The target is an Hpt domain-containing protein from Mariprofundus sp. NF.

Target sequence (residues cited without a prefix): MREGVVAGMDSGLTTSALLDDEKLASLFTMIRAPGKREQLICAFESSGSEHVEKLKLAVAQNDREAFFKRLHSLKGSAGTMALCGLVAICSLREDDEHPLTVSQMSTCAKVVEEVYQHSCSLLRDYQKSSVL

Starting antibody Fv (heavy chain H:, light chain L:, each numbered sequentially): VH: EVQLQESGPSLVKPSQTLSLTCSVTGDSITSGGWSWIRKFPGNKLEYMGYISSRGNTYYHPSLKSRISITRDTSKNQHYLQLSSVTTEDTATYYCANLALEYWGEGTLVTVSA VL: DIVLTQSPATLSVTPGDSVSLSCRASQSDNNFLHWYQQKSHESPRLLIKYVLVPMSGIPSRFSGSGSGTDFTLSINSVETEDFGMYFCQQITKNGVTFGGGTKLEIK

This is the structural model for those sequences.
């Protein structure tokens, strides 16, 4: 228990690259109902896990439309939870002259999955350090 | 637009403390975290440490005994102090935001007797 | 400690050539690898985050690829403004590590 300190995760450079702790602290300050913070984290974990699985499936099927649809969906969910690292990787785009290769889509899916899992761990660490 | 500018002495004697200032314009230094990086002769980059938006610090383990990063929110500045310098601390010193997206112009500091 | 080894140390090319710059990590880690450009008398500029995500305003001739321990920055049809130093950088739980750099110079 941290004496006299309310909320807000103080973290190393890796955490700061993936989580906007001031934005998350603002969100959680507005949410005081018992269990509501837990519900938000659980909802993100559930929907995010599904998006990651479908993203990997889209790569395996070489389905570009589904691939970008899943990136967009995950970007939205990550933004709500102040997960700035996940937002950044999910902002990947292609242009008409330089479409992503299958290898690049595969790399993106691997990076997304790893950043997603780390982001979930950071949300849970933040929740554990919060006493309000 | 966020801009960063380093200032401080260009020449420091061995065993003294190197003190540099980073002045930030276009944003409040409390809205994010800030980093110090240096580039040695021969183009080797070393990340030195940061100060977070909440005022907490991280230091590279090799520098932990000699480094201090502080800030003054009323002046919108953050500071680097590196004690007990040697000639091996001769480098160009940069300040940057935490994400290393915005960098100052850099300032060359030579450590020489 | 993670070491990032960039090769070649120097790459001499003519504008219009296409090139690949290599960054090898000593250990397999997460994909938090980033690429920076530093031109003569300028500060480093972030080009690509997370292996392959270009920053806003970065020309499309720049692209990143790789996974595990092997990462590549590719420049299709080098322009005169592209000459300078290129650094890879990785964020770890022990801090930030930069590669030794590749100098891209005119032949």
């Amino acid at each position: 228990m941290r004496e006299g300190v309310v909320a807000g995760m103080d973290s190393g450079l890796t955490t700061s690259a993936l989580l906007d702790d001031e934005k998350l602290a603002s969100l959680f300050t507005m949410i005081r109902a018992p269990g509501k913070r837990e519900q938000l984290i659980c909802a993100f974990e559930s929907s995010g896990s599904e998006h990651v699985e479908k993203l990997k499936l889209a790569v395996a099927q070489n389905d570009r439309e589904a691939f970008f649809k899943r990136l967009h969906s995950l970007k939205g969910s990550a933004g709500t939870m102040a997960l700035c690292g996940l937002v950044a990787i999910c902002s990947l785009r292609e242009d008409d002259e330089h479409p992503l290769t299958v290898s690049q889509m595969s790399t993106c899916a691997k990076v997304v999955e790893e950043v997603y899992q780390h982001s979930c761990s950071l949300l849970r660490d933040y929740q554990k350090s919060s006493v309000l | 637009e966020v801009q960063l500018q380093e200032s401080g002495p260009s020449l420091v004697k061995p065993s003294q403390t190197l003190s540099l200032t980073c002045s930030v314009t276009g944003d409040s230094i409390t809205s994010g975290g800030w980093s110090w990086i240096r580039k040695f002769p021969g183009n080797k980059l070393e990340y030195m440490g940061y100060i977070s938006s909440r005022g907490n610090t991280y230091y590279h383990p090799s520098l932990k005994s000699r480094i201090s990063i502080t800030r003054d929110t009323s002046k919108n500045q953050h500071y680097l102090q590196l004690s007990s310098v040697t000639t091996e601390d001769t480098a160009t010193y940069y300040c940057a935001n935490l994400a290393l997206e915005y960098w100052g112009e850099g300032t060359l500091v030579t450590v020489s007797a | 400690d993670i070491v990032l080894t960039q090769s070649p140390a120097t790459l001499s090319v003519t504008p219009g050539d296409s090139v690949s710059l290599s960054c090898r990590a000593s250990q397999s880690d997460n994909n938090f690898l980033h690429w920076y450009q530093q031109k003569s008398h300028e500060s480093p500029r972030l080009l690509i985050k997370y292996v392959l995500v270009p920053m806003s305003g970065i020309p499309s001739r720049f692209s990143g690829s790789g996974s595990g321990t092997d990462f590549t920055l590719s420049i299709n049809s080098v322009e005169t403004e592209d000459f300078g130093m290129y650094f890879c950088q990785q964020i770890t739980k022990n801090g930030v590590t930069f590669g030794g750099g590749t100098k891209l110079e005119i032949k």

All structures and binding effects described here are computational predictions, not laboratory measurements.

## Step 1: L:Leu52→Asp

In the starting design, our first baseline, L:Leu52 in CDR-L2 packs against the target's Leu92, Thr107 and Cys108. Replacing it with Asp is predicted to destabilize the complex severely. The variant cannot be placed on the target reliably, so its contacts are unknown. Most likely a carboxylate pays heavily for giving up water on this largely nonpolar patch. Leu stays.

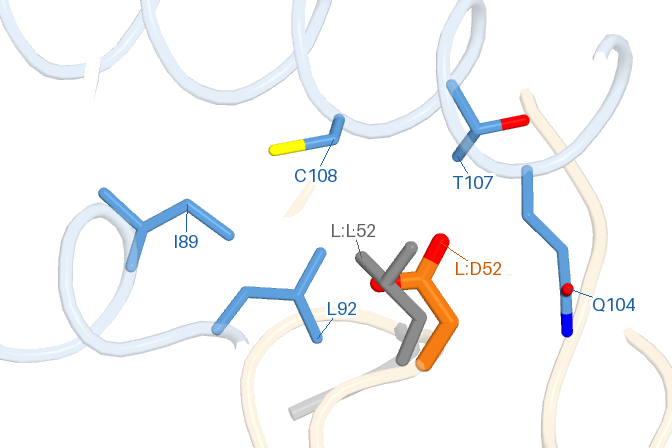
L:Leu52→Asp overlaid on the earlier pose near Leu92, Thr107 and Cys108, with the old side chain gray, the new one orange and target residues blue. The close-ups each come from a single predicted structure, whose polar contacts are dashed; the text counts only contacts that most of the models share.

## Step 2: L:Asp29→Ile

L:Asp29 in CDR-L1 only grazes Glu114. With Ile here, the design scores below the baseline, and the mutation is dropped. Ile finds no consistent partner. Elsewhere, H:Tyr58 picks up Asp10 while L:Tyr50 loses Ala88. The local contacts explain little, though Asp may help shape the loop or simply suit an exposed position better.

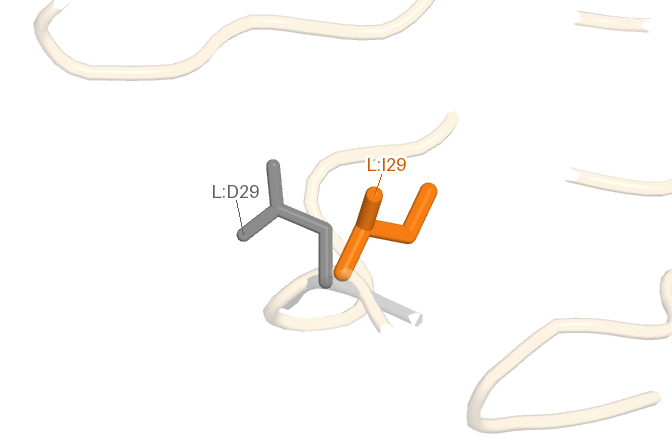
L:Asp29→Ile, with no target residue close enough to show.

## Step 3: H:Ala99→Val/L:Leu52→Ile

H:Ala99 in CDR-H3 has no regular contact with the target, and L:Leu52 sits on Leu92, Thr107 and Cys108. The predicted effect of the pair is positive, making it the new baseline.

H:Val99 just reaches Ala17, while L:Ile52 keeps Thr107 and Cys108 and trades Leu92 for Gln104. L:Lys93 also gains a backbone hydrogen bond to Thr14, and L:Asn31 loses Val111. Both new side chains are nonpolar and β-branched, and may fit the helical surfaces more snugly, but their contributions cannot be separated.

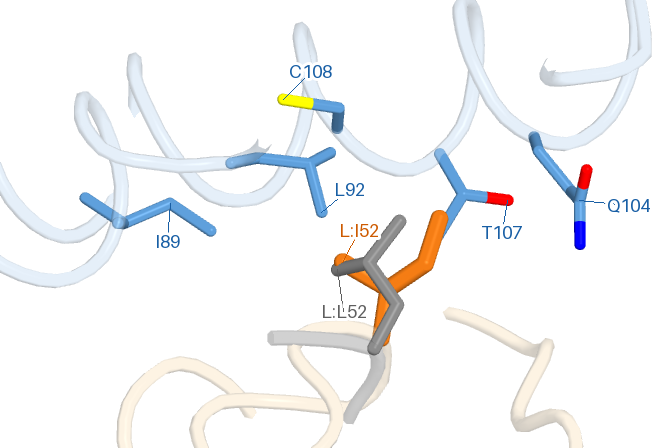
L:Leu52→Ile beside Leu92, Gln104, Thr107 and Cys108.

## Step 4: H:Gly55→Asn/L:Tyr50→Leu

H:Gly55 in CDR-H2 makes no lasting contact. L:Tyr50 in CDR-L2 hydrogen-bonds to the Ala17 backbone and packs against Gly85, Ala88, Ile89 and Val115. The double mutant scores about level with the baseline and is not adopted.

H:Asn55 also stays clear of the target, and L:Leu50 retains only Gly85 and Ile89. L:Val53 takes up Ala88, but H:Tyr50 loses its bond to Leu13, H:Ser53 its bond to Glu22, and L:Ile52 its contact with Gln104. The contacts do not explain why these losses cost so little.

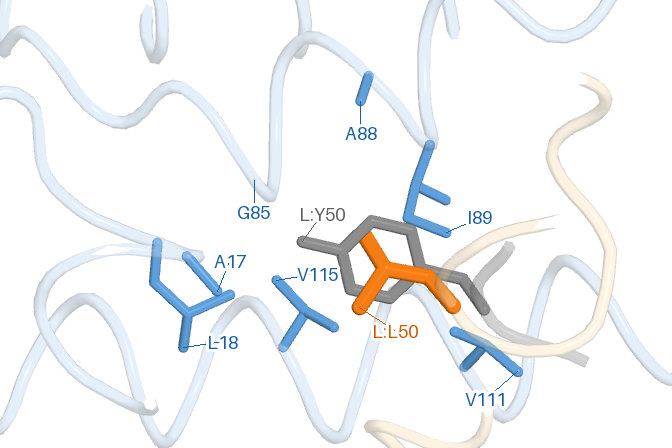
L:Tyr50→Leu among Ala17, Gly85, Ala88, Ile89 and Val115.

## Step 5: L:Asn31→Glu/L:Lys93→Arg

L:Asn31 in CDR-L1 lies against Glu114, Val115 and His118, hydrogen-bonding to the histidine. L:Lys93 in CDR-L3 bonds to Thr14 through its backbone. The predicted effect is neutral, so the baseline stands.

L:Glu31 preserves the His118 bond and Val115 packing but brings a negative charge close to Glu114. L:Arg93 has no persistent contact, and H:Tyr50 loses its hold on Gly12 and its bond to Leu13. Solvent may screen the repulsion between the glutamates.

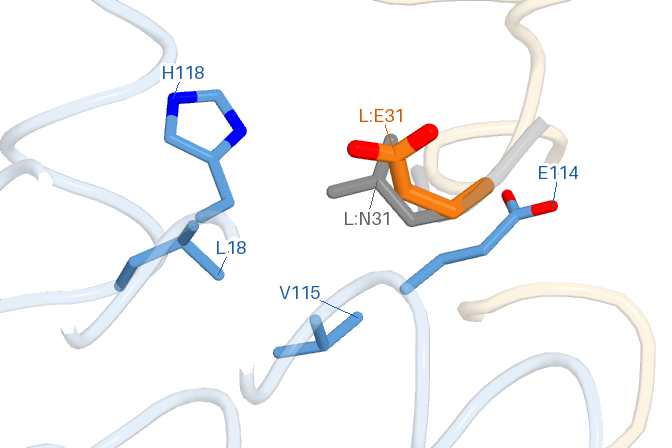
L:Asn31→Glu next to Glu114, Val115 and His118.

## Step 6: L:Phe32→Tyr/L:Pro54→Tyr

L:Phe32 in CDR-L1 rests on Thr14 and Leu18, while L:Pro54 in CDR-L2 brushes Leu92. Together the tyrosines are predicted to destabilize the complex, and both are discarded.

L:Tyr32 moves to Val115 and His118, hydrogen-bonding to the latter, and L:Tyr54 finds no stable partner. The binder shifts, breaking the contacts of H:Tyr47 with Leu13, H:Ser53 with Glu22 and L:Tyr50 with Ala88. The added hydroxyl may draw the ring off its nonpolar site, or the loop may need its proline.

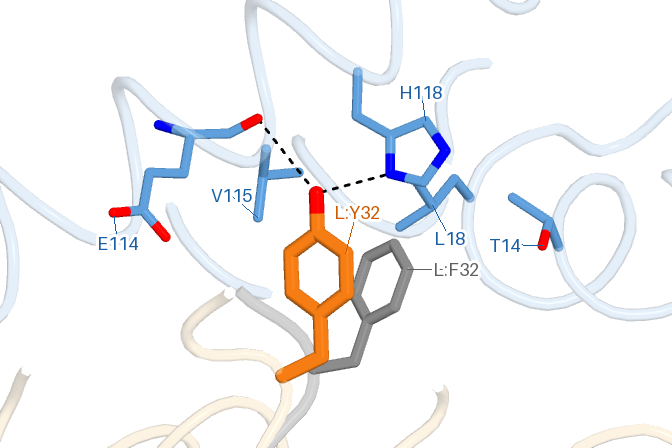
L:Phe32→Tyr with Thr14, Leu18, Val115 and His118.

## Step 7: H:Tyr50→Phe/H:Leu98→Pro

H:Tyr50 in CDR-H2 packs on Gly12 and Leu13 and hydrogen-bonds to their backbone. H:Leu98 in CDR-H3 contacts Leu13 and Ser16. This variant scores much the same as the baseline, which is retained.

H:Phe50 keeps the packing without the hydrogen bonds, and H:Pro98 only skims its former partners. L:Ile52 exchanges Gln104 for Ile89. Unless the mutations offset each other, the hydroxyl of H:Tyr50 seems dispensable.

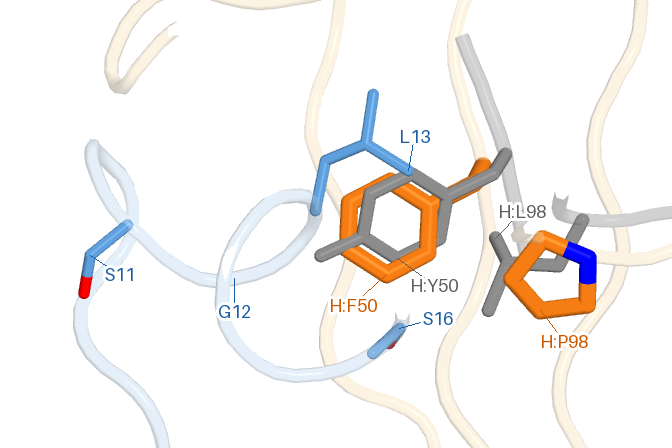
H:Tyr50→Phe/H:Leu98→Pro around Gly12, Leu13 and Ser16.

## Step 8: H:Ser53→Arg

H:Ser53 in CDR-H2 hydrogen-bonds to Glu22. Arg in its place is predicted to stabilize the complex and is carried forward.

H:Arg53 forms salt bridges with Asp21 and Glu22 and also packs along Glu22. A long, positively charged side chain complements this acidic pair as Ser cannot. That apparently outweighs the loss of the H:Tyr50 hydrogen bond and the L:Val96 packing at Leu13.

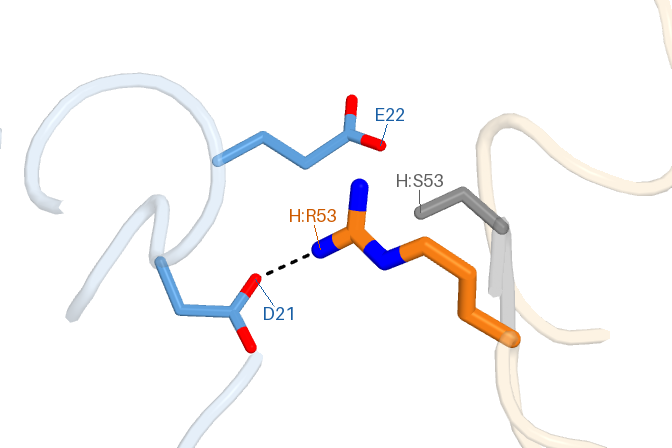
H:Ser53→Arg facing Asp21 and Glu22.

## Step 9: H:Arg54→Lys

The neighboring H:Arg54 has no consistent target contact. Swapping it for Lys leaves the predicted stability essentially unchanged, and the baseline keeps Arg. Lys does not engage the target either, so the swap probably just exchanges one exposed positive charge for another.

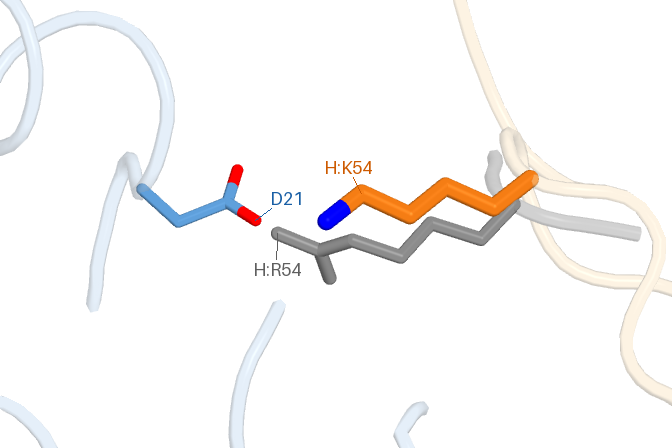
H:Arg54→Lys in the vicinity of Asp21.

## Step 10: H:Leu98→Trp/L:Ile91→Leu

H:Leu98 and L:Ile91, in the two CDR3 loops, both pack against Leu13. The predicted effect of mutating them is negative, so neither change is kept.

H:Trp98 spreads over Leu13, Ser16 and Ala17, L:Leu91 stays on Leu13, and L:Asn31 loses its packing on Glu114. Broader contact need not mean a better fit: the indole may crowd the site, or Leu may have a less suitable shape than Ile.

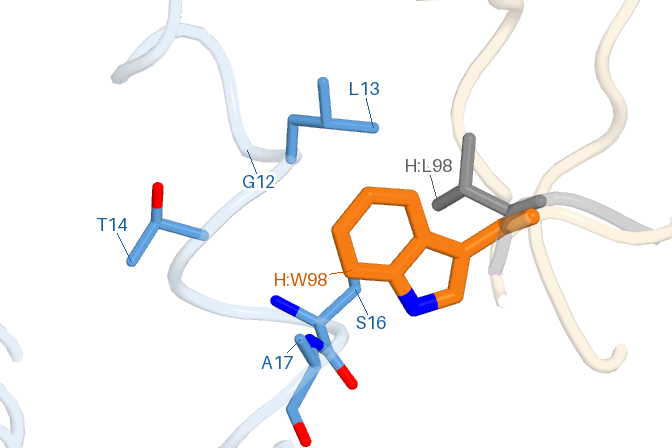
H:Leu98→Trp against Leu13, Ser16 and Ala17.

## Step 11: H:Arg54→Lys/L:Phe32→Leu

H:Arg54 remains without a partner, and L:Phe32 in this baseline touches Leu18 and His118. The combination scores above the baseline and replaces it.

This time H:Lys54 hydrogen-bonds to the Gly8 backbone and packs against Gly8 and Asp10. L:Leu32 settles on Thr14 and Leu18, while L:Asn31 loses its packing on Glu114. Since Lys alone was neutral in step 9, the gain appears to need Leu32, by itself or together with Lys54. A smaller aliphatic side chain may fit against Leu18 better than a ring and let the heavy chain sit closer to the target's loop.

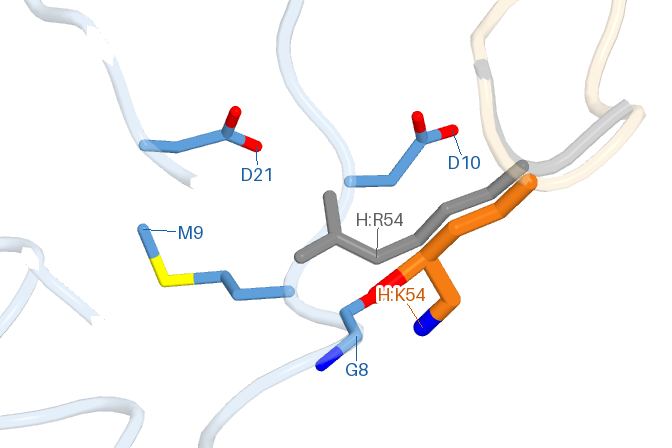
H:Arg54→Lys with Gly8, Met9 and Asp10.

## Step 12: H:Tyr50→Ile

By now H:Tyr50 only packs on Leu13. Ile at this position is predicted to destabilize the complex, so Tyr remains.

H:Ile50 still touches Leu13, but the binding orientation changes, and H:Ser52, H:Lys54 and H:Asn56 all let go of Asp10. Given that Phe was tolerated in step 7, the flat aromatic ring probably helps hold CDR-H2 in register with the target.

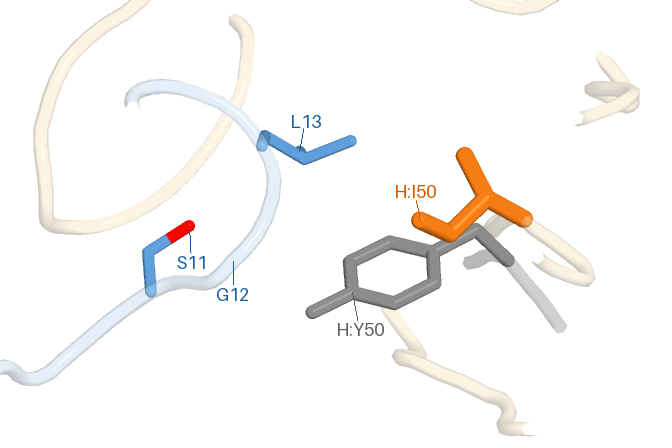
H:Tyr50→Ile near Ser11, Gly12 and Leu13.

## Step 13: L:Val53→Ala/L:Pro54→Leu

L:Val53 in CDR-L2 packs against Ala88 and Ile89, and L:Pro54 lightly touches Leu92. The variant scores below the baseline and is set aside.

L:Ala53 hardly reaches the helix, L:Leu54 makes no regular contact, and L:Ile52 loses Leu92. New contacts from L:Ser60 to Asp95, L:Ile91 to Thr14 and L:Val96 to Leu13 do not compensate. Thinner hydrophobic packing is a plausible cause, as is losing the rigid proline, which step 6 also removed.

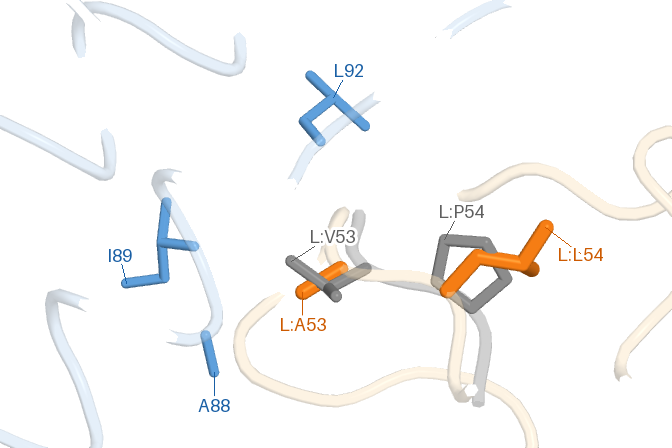
L:Val53→Ala/L:Pro54→Leu beside Ala88, Ile89 and Leu92.

## Step 14: L:Ile91→Tyr/L:Thr92→Val

In CDR-L3, L:Ile91 packs on Leu13, and L:Thr92 makes glancing contact with Leu13 and Thr14. The predicted effect is negligible, and the baseline holds.

L:Tyr91 covers Leu13, Thr14 and Ala17, while L:Val92 only grazes Thr14. There seems to be room for a ring, but any benefit may be offset by H:Lys54 leaving Asp10 and L:Asn31 leaving Val111.

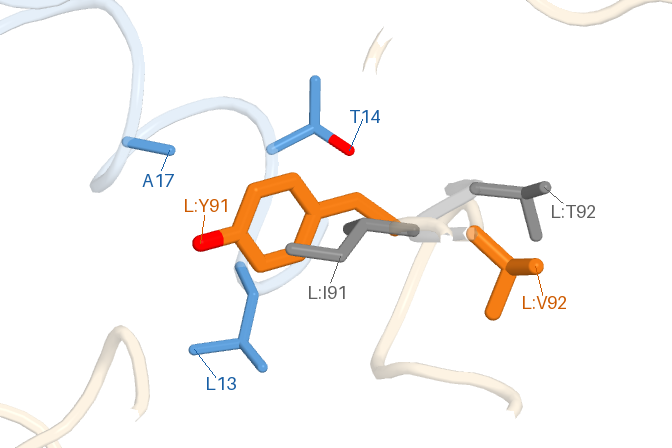
L:Ile91→Tyr/L:Thr92→Val alongside Leu13, Thr14 and Ala17.

## The final design and what the target wants

The best design comes from step 11 and carries H:Ser53→Arg/H:Arg54→Lys/H:Ala99→Val/L:Phe32→Leu/L:Leu52→Ile. It scores far above the starting antibody, with a confidently predicted interface.

Final sequence: VH: EVQLQESGPSLVKPSQTLSLTCSVTGDSITSGGWSWIRKFPGNKLEYMGYISRKGNTYYHPSLKSRISITRDTSKNQHYLQLSSVTTEDTATYYCANLVLEYWGEGTLVTVSA VL: DIVLTQSPATLSVTPGDSVSLSCRASQSDNNLLHWYQQKSHESPRLLIKYVIVPMSGIPSRFSGSGSGTDFTLSINSVETEDFGMYFCQQITKNGVTFGGGTKLEIK

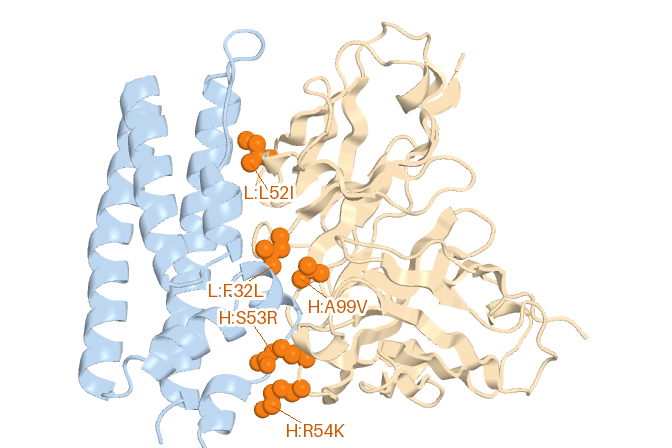
The final complex, with the target pale blue, the binder pale orange and side chains that differ from the start as orange spheres.

The predictions favor nonpolar coverage of two regions. Around the target's Leu13, this comes from H:Tyr47, H:Tyr50, H:Leu98 and L:Ile91, with H:Val99 on Ser16 and Ala17 and L:Leu32 on Thr14 and Leu18. An aromatic ring is preferred at H:50. On the helical face spanning Ala88 to Leu92 and Gln104 to Val111, CDR-L2 supplies L:Tyr50, L:Val51, L:Ile52 and L:Val53, and L:52 in particular should stay hydrophobic.

At the edges, the predictions favor polar partners. The clearest single gain is Arg at H:53, facing the acidic Asp21 and Glu22, with the Asp21 salt bridge persisting in the final model. H:Ser52 and H:Asn56 hydrogen-bond to Asp10, H:Lys54 to the Gly8 backbone, L:Asn31 to Glu114 and L:Ser60 to His98.

The changes to avoid are Asp at L:52 above all, then Ile at H:50 or L:29. Tyr at L:32, Trp at H:98, Leu at L:91, Ala at L:53 and replacement of L:Pro54 are also suspect, though each was tested only in a pair. Larger side chains that merely touch more of this target bring no reliable predicted gain.